The target, a bacterial YqcC-like domain-containing protein: MSGNTRSEKDKQVLAKLAEIEAEMKRIEFWTDDPVKSEVTNFMDAPSFEWWLQCVFLPNARKAARKGEYPEKSQVGLLALRQYDYHTYVEEAQQLLMLLNQFDQLVENS

The starting design, an 85-residue minibinder: SSELEKAADEAEEKLNKGELTLKESKEYIKAFMKLVKKKIKELPEEERELYEALLGLLKVKQKMENLTEDQMRFIINMVKQVIAQ

Backbone model:
Amino acid sequence: MSGNTRSEKDKQVLAKLAEIEAEMKRIEFWTDDPVKSEVTNFMDAPSFEWWLQCVFLPNARKAARKGEYPEKSQVGLLALRQYDYHTYVEEAQQLLMLLNQFDQLVENS
Amino acid sequence: SSELEKAADEAEEKLNKGELTLKESKEYIKAFMKLVKKKIKELPEEERELYEALLGLLKVKQKMENLTEDQMRFIINMVKQVIAQ
Repeated sequence: MSGNTRSEKDKQVLAKLAEIEAEMKRIEFWTDDPVKSEVTNFMDAPSFEWWLQCVFLPNARKAARKGEYPEKSQVGLLALRQYDYHTYVEEAQQLLMLLNQFDQLVENS
Repeated sequence: SSELEKAADEAEEKLNKGELTLKESKEYIKAFMKLVKKKIKELPEEERELYEALLGLLKVKQKMENLTEDQMRFIINMVKQVIAQ
């Protein structure tokens, strides 16, 4: 019984993460051989895109496979700071929406 | 609650009821932009970054010929998240 609603949420989250990866590849934010680093904090990461690829996506997939989600998810808000209108925004607009949708899926029970 | 919060709540209510047209969505985005600009002027320089990023997003979305329901919900959610910081 405990698996039905959790299983549907997990499936939706994994599908959204696949959409995020595909969009990152489409806009060329993905690197096939990323720099190796032990960093997990976005502030210390080589770039925000590296952090999304190497830290965020693997951790979010791990969480979805366990069905264990944090109460808050704000990667969309973090991306808003990174992709503001004045620096590099237009190519990232779809990615930003997908990240916000991920946050909403995680925070909805 | 601020004028921006009230506008976002009103837009969300209409969106949830399926009562938000493209024209009304554009009008709300213009209203959000006006209120965000007002908020930026009220804030100390060190607190403006997130609102300035939000303004940039709103400018992009205001120029789009079409907005999906998902895009409008995204906009409303971002406005509410920025206010809550």

The site was a mostly helical surface of the target, where nonpolar Leu77, Leu80, Leu96 and Met97 lay among charged Arg81 and Asp84 and polar Asn100 and Gln104. The binder met it mainly with helices 3 and 4. All structures and outcomes described here were computed, and none was measured in an experiment. Each step made one replacement in the best design so far, called the reference, and was compared with it.

The first step changed Val60 to Arg in the binder's helix 3, where valine had no consistent contact with the target. This was predicted to boost binding, and the variant became the reference. The arginine formed a salt bridge with target Asp84 and lay against Tyr88, while binder Glu52 and Ala53 gained contact with target Tyr85. A long, positive side chain probably reached partners that valine could not.

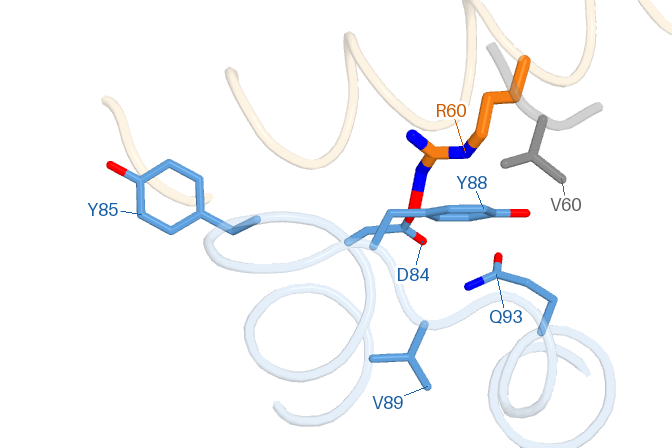
Val60 to Arg, with the old side chain in gray, the new one in orange, and target residues including Asp84, Tyr85 and Tyr88 in blue. Dashes in these pictures mark polar contacts in a single prediction; the description keeps to bonds found in a majority of the models.

Glu49 to Lys reversed the charge of a helix 3 residue that touched target Tyr85 and made a salt bridge with Arg81. The variant was predicted to bind worse and was dropped. Lysine kept only the tyrosine contact, and binder Leu50 also lost touch with target Arg81. Repulsion between the lysine and that arginine was a likely cause.

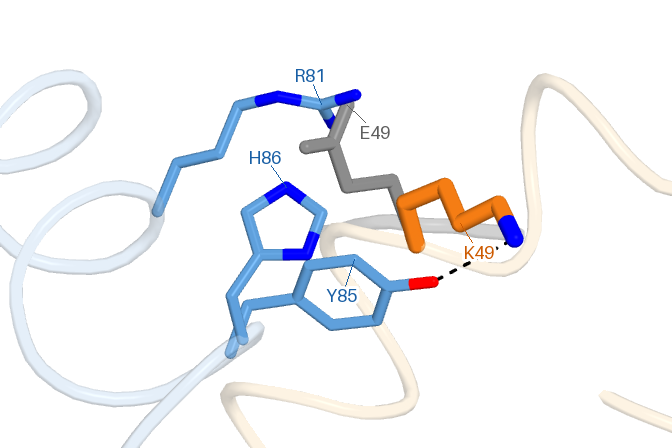
Glu49 to Lys beside target Arg81, Tyr85 and His86.

In the binder's helix 4, Val82 to Glu altered a residue that only grazed target Leu77 and Leu80. The replacement was computed to be strongly unfavorable. Glutamate still brushed target Leu77, but binder Gln81 lost its hydrogen bond to target Asn100. A carboxylate is costly to shield from water, and the nearby leucines presumably offered nothing in return.

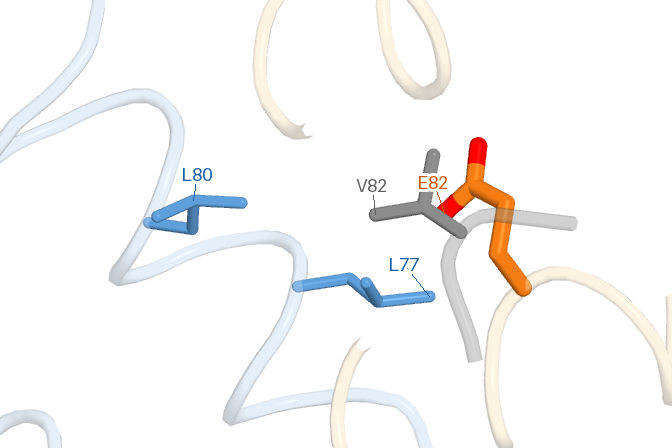
Val82 to Glu with target Leu77 and Leu80.

Ala53 to Lys lengthened a helix 3 side chain that rested against target Leu80 and Tyr85. It was predicted to diminish binding sharply. Lysine touched target Leu80, Arg81 and Asp84 and hydrogen-bonded to the backbone of Asp84 and Tyr85, yet binder Glu49 and Glu52 both lost contact with that tyrosine. Alanine's small size probably let the helix sit close, a fit that the added bonds could not make up for.

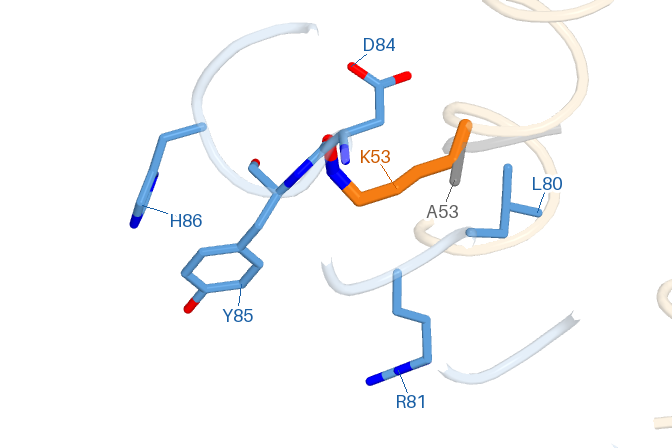
Ala53 to Lys among target Leu80, Arg81, Asp84 and Tyr85.

The neighboring binder residue had only slight contact with target Leu80. Changing it, Leu54 to Phe, was predicted to be very damaging. The ring made fuller contact with Leu80, while binder Glu49 no longer lay against target Arg81. The bulkier, more rigid side chain may have disturbed the binder's own packing or the seating of helix 3.

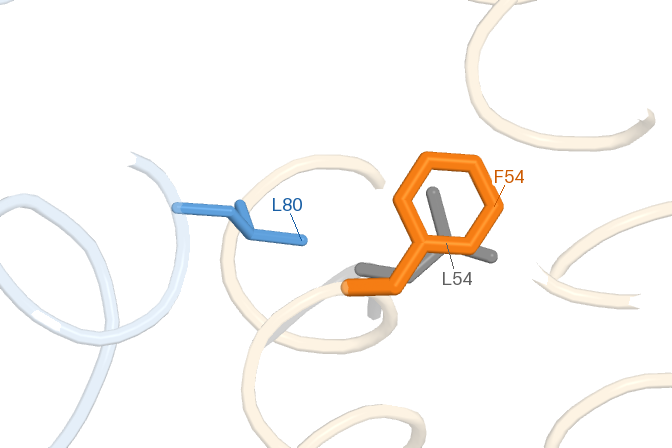
Leu54 to Phe next to target Leu80.

Asn77 to Asp put a negative charge on the binder's helix 4, where asparagine leaned on target Gln104. This step was computed to be unfavorable. Aspartate kept that contact and added a hydrogen bond to target Asn100, but binder Gln81 lost its bonds to target Asp103 and the Ser73 backbone. The new charge may have been poorly suited to a surface that already carried Asp103.

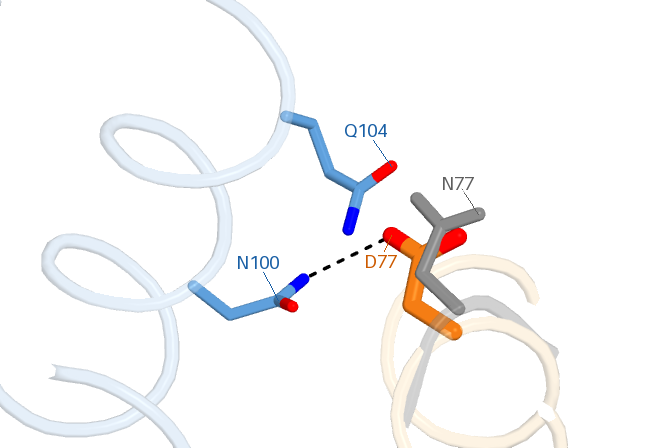
Asn77 to Asp with target Asn100 and Gln104.

Phe74 to Thr removed a helix 4 ring that spanned target Leu96, Met97 and Asn100. The resulting design was predicted to bind far worse. Threonine reached Met97 and Asn100 but not Leu96, which binder Met78 now touched instead. A short, polar side chain probably could not cover this largely nonpolar patch as the ring had.

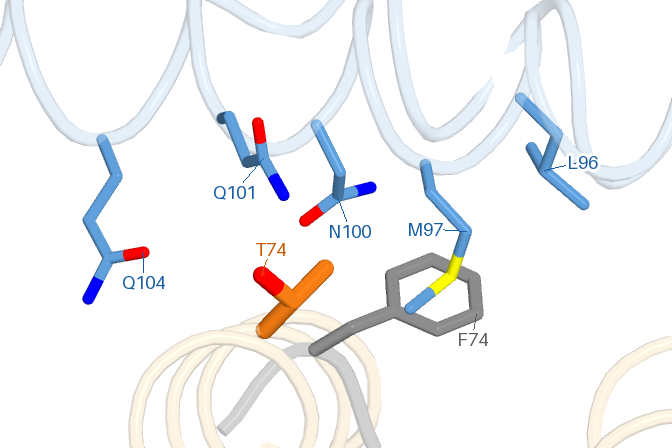
Phe74 to Thr with target residues including Leu96, Met97 and Asn100.

Back in helix 3, Leu57 to His replaced a residue that sat against target Leu80. The change was predicted to diminish binding. Histidine gave up that contact and formed a hydrogen bond with target Asp84. Because polar groups can also bond to water, the new interaction was plausibly worth less than the leucine-to-leucine packing it displaced.

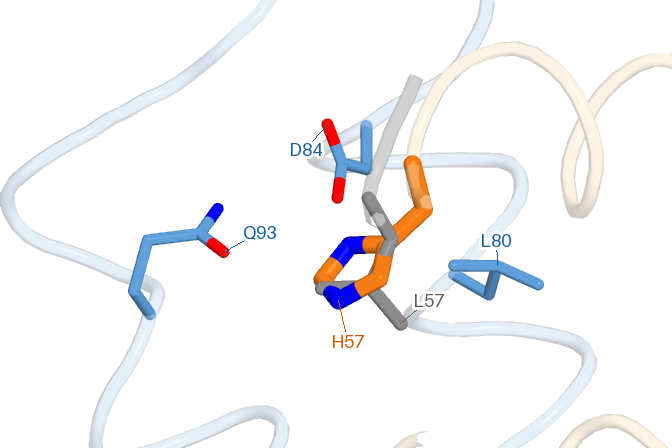
Leu57 to His near target Leu80, Asp84 and Gln93.

Gln81 to Ala shortened a helix 4 residue that touched target Leu77 and hydrogen-bonded to Asn100, Asp103 and the backbone of Ser73. This was predicted to be advantageous, so Ala81 joined Arg60 in the reference. Alanine retained only the Leu77 contact, and binder Gln85 eased away from that same target leucine. The contacts did not explain the gain. Possibly alanine's preference for helices, or relief from burying a flexible polar group, outweighed the lost bonds.

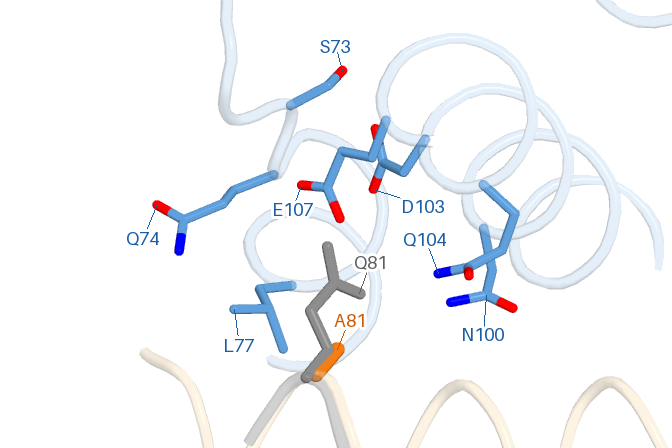
Gln81 to Ala with target residues including Ser73, Leu77, Asn100 and Asp103.

Met78 to Arg introduced a charge where the binder's helix 4 met target Leu80 and Asn100. It was predicted to be severely damaging. The variant could not be placed reliably on the target, so its contacts were unknown. One reasonable inference was that a large charged group did not suit the nonpolar surroundings of Leu80.

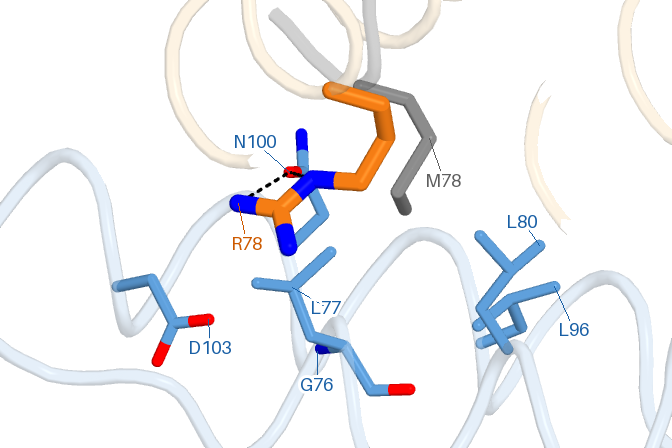
Met78 to Arg with target residues including Leu77, Leu80, Leu96 and Asn100.

Ala53 to Arg returned to the binder alanine that now touched target Leu80, Asp84 and Tyr85. The replacement was computed to be highly unfavorable. Arginine lay along target Leu80, Arg81 and Tyr85 and hydrogen-bonded to the Arg81 backbone. As with lysine, crowding was a likely cause, although positive charge near target Arg81 could also have explained both results.

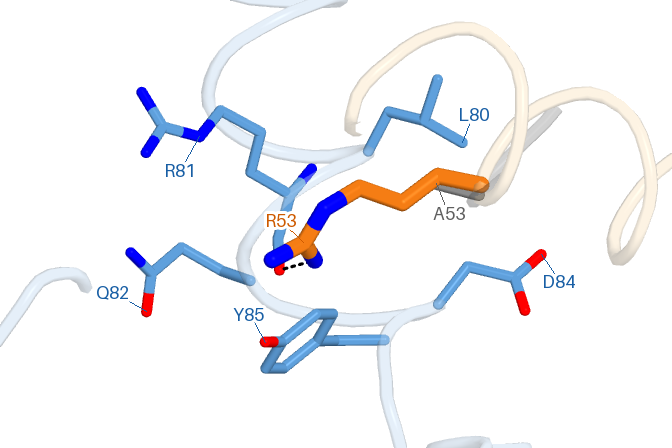
Ala53 to Arg among target Leu80, Arg81, Asp84 and Tyr85.

Glu49 to Trp put a large aromatic group in place of the binder glutamate that paired with target Arg81 and touched Tyr85. This design was predicted to bind much worse. Tryptophan contacted both residues without a salt bridge, and binder Leu50 lost contact with target Arg81. The ring's bulk may have kept this part of helix 3 from settling against the target.

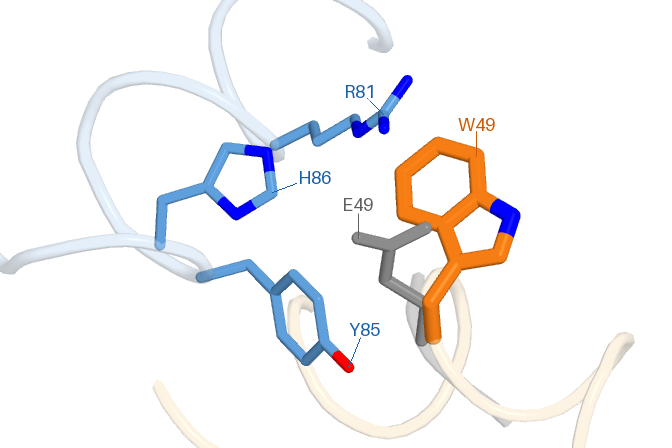
Glu49 to Trp beside target Arg81, Tyr85 and His86.

Glu52 to Asp trimmed an acidic helix 3 side chain that rested on target Tyr85. It was predicted to be tolerated, with no clear gain, and the reference kept glutamate. Aspartate made the same contact, which suggested that the extra length mattered little.

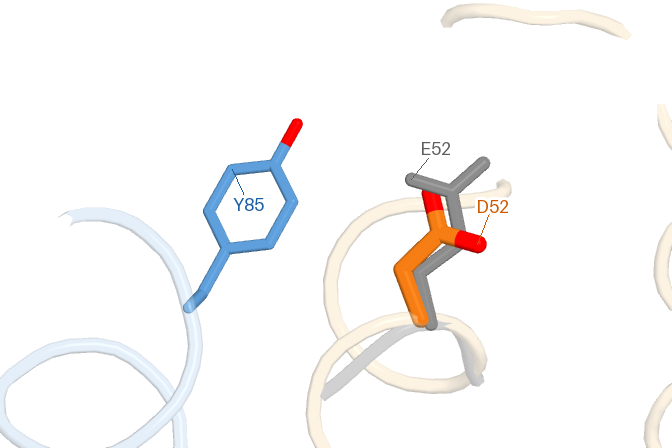
Glu52 to Asp next to target Tyr85.

At the binder's C-terminus, Gln85 to Lys changed a loop residue that skimmed target Gln74 and Leu77. The step was predicted to be damaging. Lysine settled more fully on Leu77, while binder Leu50 lost contact with target Arg81. A small shift of the whole binder was possible, but the contacts gave no clear cause.

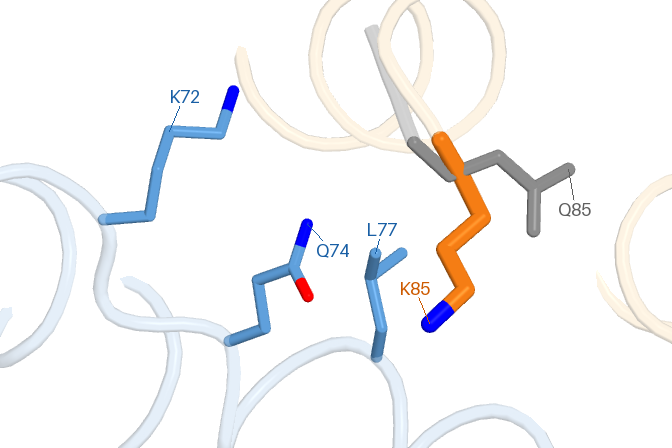
Gln85 to Lys near target Lys72, Gln74 and Leu77.

Asp70 to Glu extended an acidic helix 4 residue that only just reached target Met97. The variant was predicted to bind better and became the reference, with Arg60 and Ala81 retained. Glutamate lay against target Met97 and hydrogen-bonded to Gln101. Since the charge was unchanged, the benefit probably came from the reach of the added methylene group.

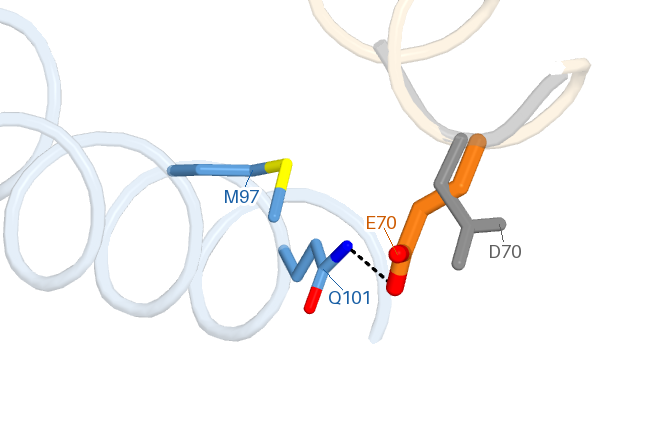
Asp70 to Glu with target Met97 and Gln101.

Met78 to Leu exchanged one nonpolar binder side chain for another, where methionine now contacted target Leu80, Leu96 and Asn100. Predicted binding was essentially unchanged, and methionine stayed. Leucine touched only Leu80, while binder Leu57 gained contact with target Asp84. Set beside the arginine result, this suggested that nonpolar character mattered more here than exact shape.

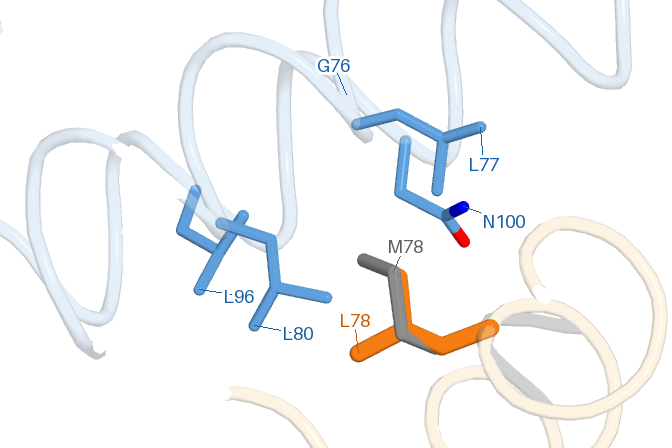
Met78 to Leu with target residues including Leu80, Leu96 and Asn100.

Glu49 to Ile removed the charge from the binder residue that formed a salt bridge with target Arg81 and touched Tyr85. The replacement was computed to be neutral and was not carried forward. Isoleucine rested against both target residues. The salt bridge thus appeared replaceable by compact nonpolar contact, and the trouble with lysine and tryptophan more likely lay in positive charge and bulk, respectively.

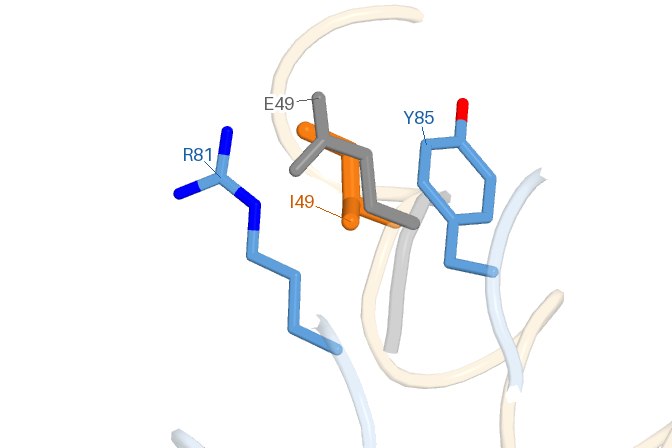
Glu49 to Ile beside target Arg81 and Tyr85.

Leu54 to Arg placed a long, charged side chain at the helix 3 position that lightly touched target Leu80. It was predicted to diminish binding greatly. No dependable arrangement of the complex emerged, leaving no contacts to interpret. Together with the phenylalanine result, this hinted that leucine filled a snug nonpolar space, perhaps one supporting the binder's own fold.

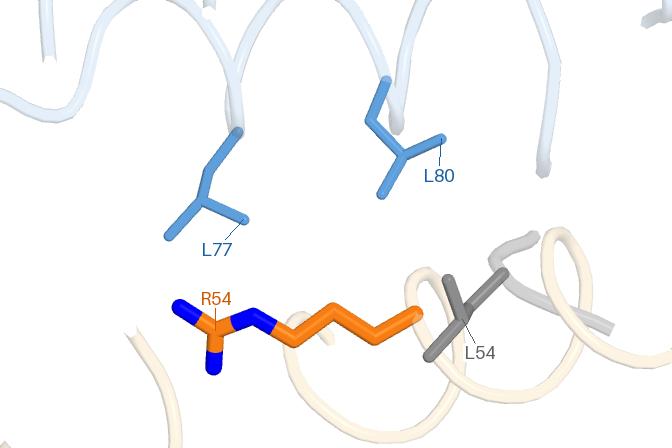
Leu54 to Arg with target Leu77 and Leu80.

The best design overall combined Val60 to Arg, Gln81 to Ala and Asp70 to Glu: SSELEKAADEAEEKLNKGELTLKESKEYIKAFMKLVKKKIKELPEEERELYEALLGLLKRKQKMENLTEEQMRFIINMVKAVIAQ

It was predicted to bind far better than the starting design. Its interface was modelled with confidence and also included a hydrogen bond from the backbone of binder Ala84 to target Lys72.

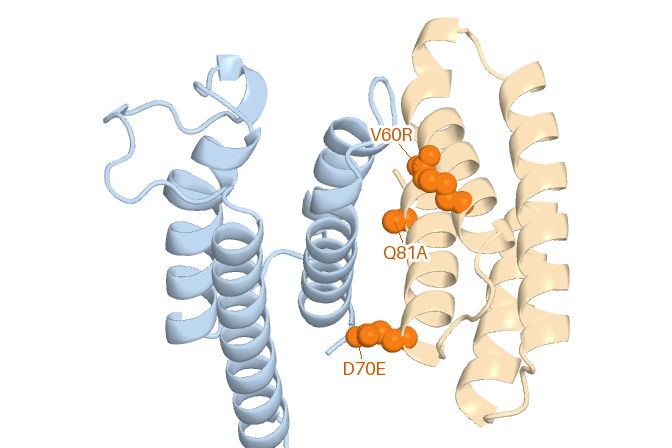
The whole final complex, with the target in pale blue, the binder in pale orange and the side chains that differ from the start as orange spheres.

Against this target, the predictions favored a close-fitting nonpolar center. In the binder's helix 4, that meant an aromatic ring at 74 over target Leu96 and Met97, methionine or leucine at 78 against target Leu80, and a small alanine at 81 against target Leu77. In helix 3, it meant alanine at 53 and leucines at 54 and 57, all near target Leu80. Around this center, the predictions favored charged side chains long enough to reach a partner: Arg60 for target Asp84 and Tyr88, and Glu70 for target Met97 and Gln101. Binder position 49 accepted glutamate or isoleucine beside target Arg81, and position 52 accepted either acidic residue beside target Tyr85.

The predictions argued against charge at binder positions 54, 78 and 82, long basic side chains at 53, and added aromatic bulk at 49 or 54. They also disfavored lysine at 49 or 85, aspartate at 77, and polar substitutes for Leu57 or Phe74. New hydrogen bonds did not improve predicted binding when they came at the expense of existing packing.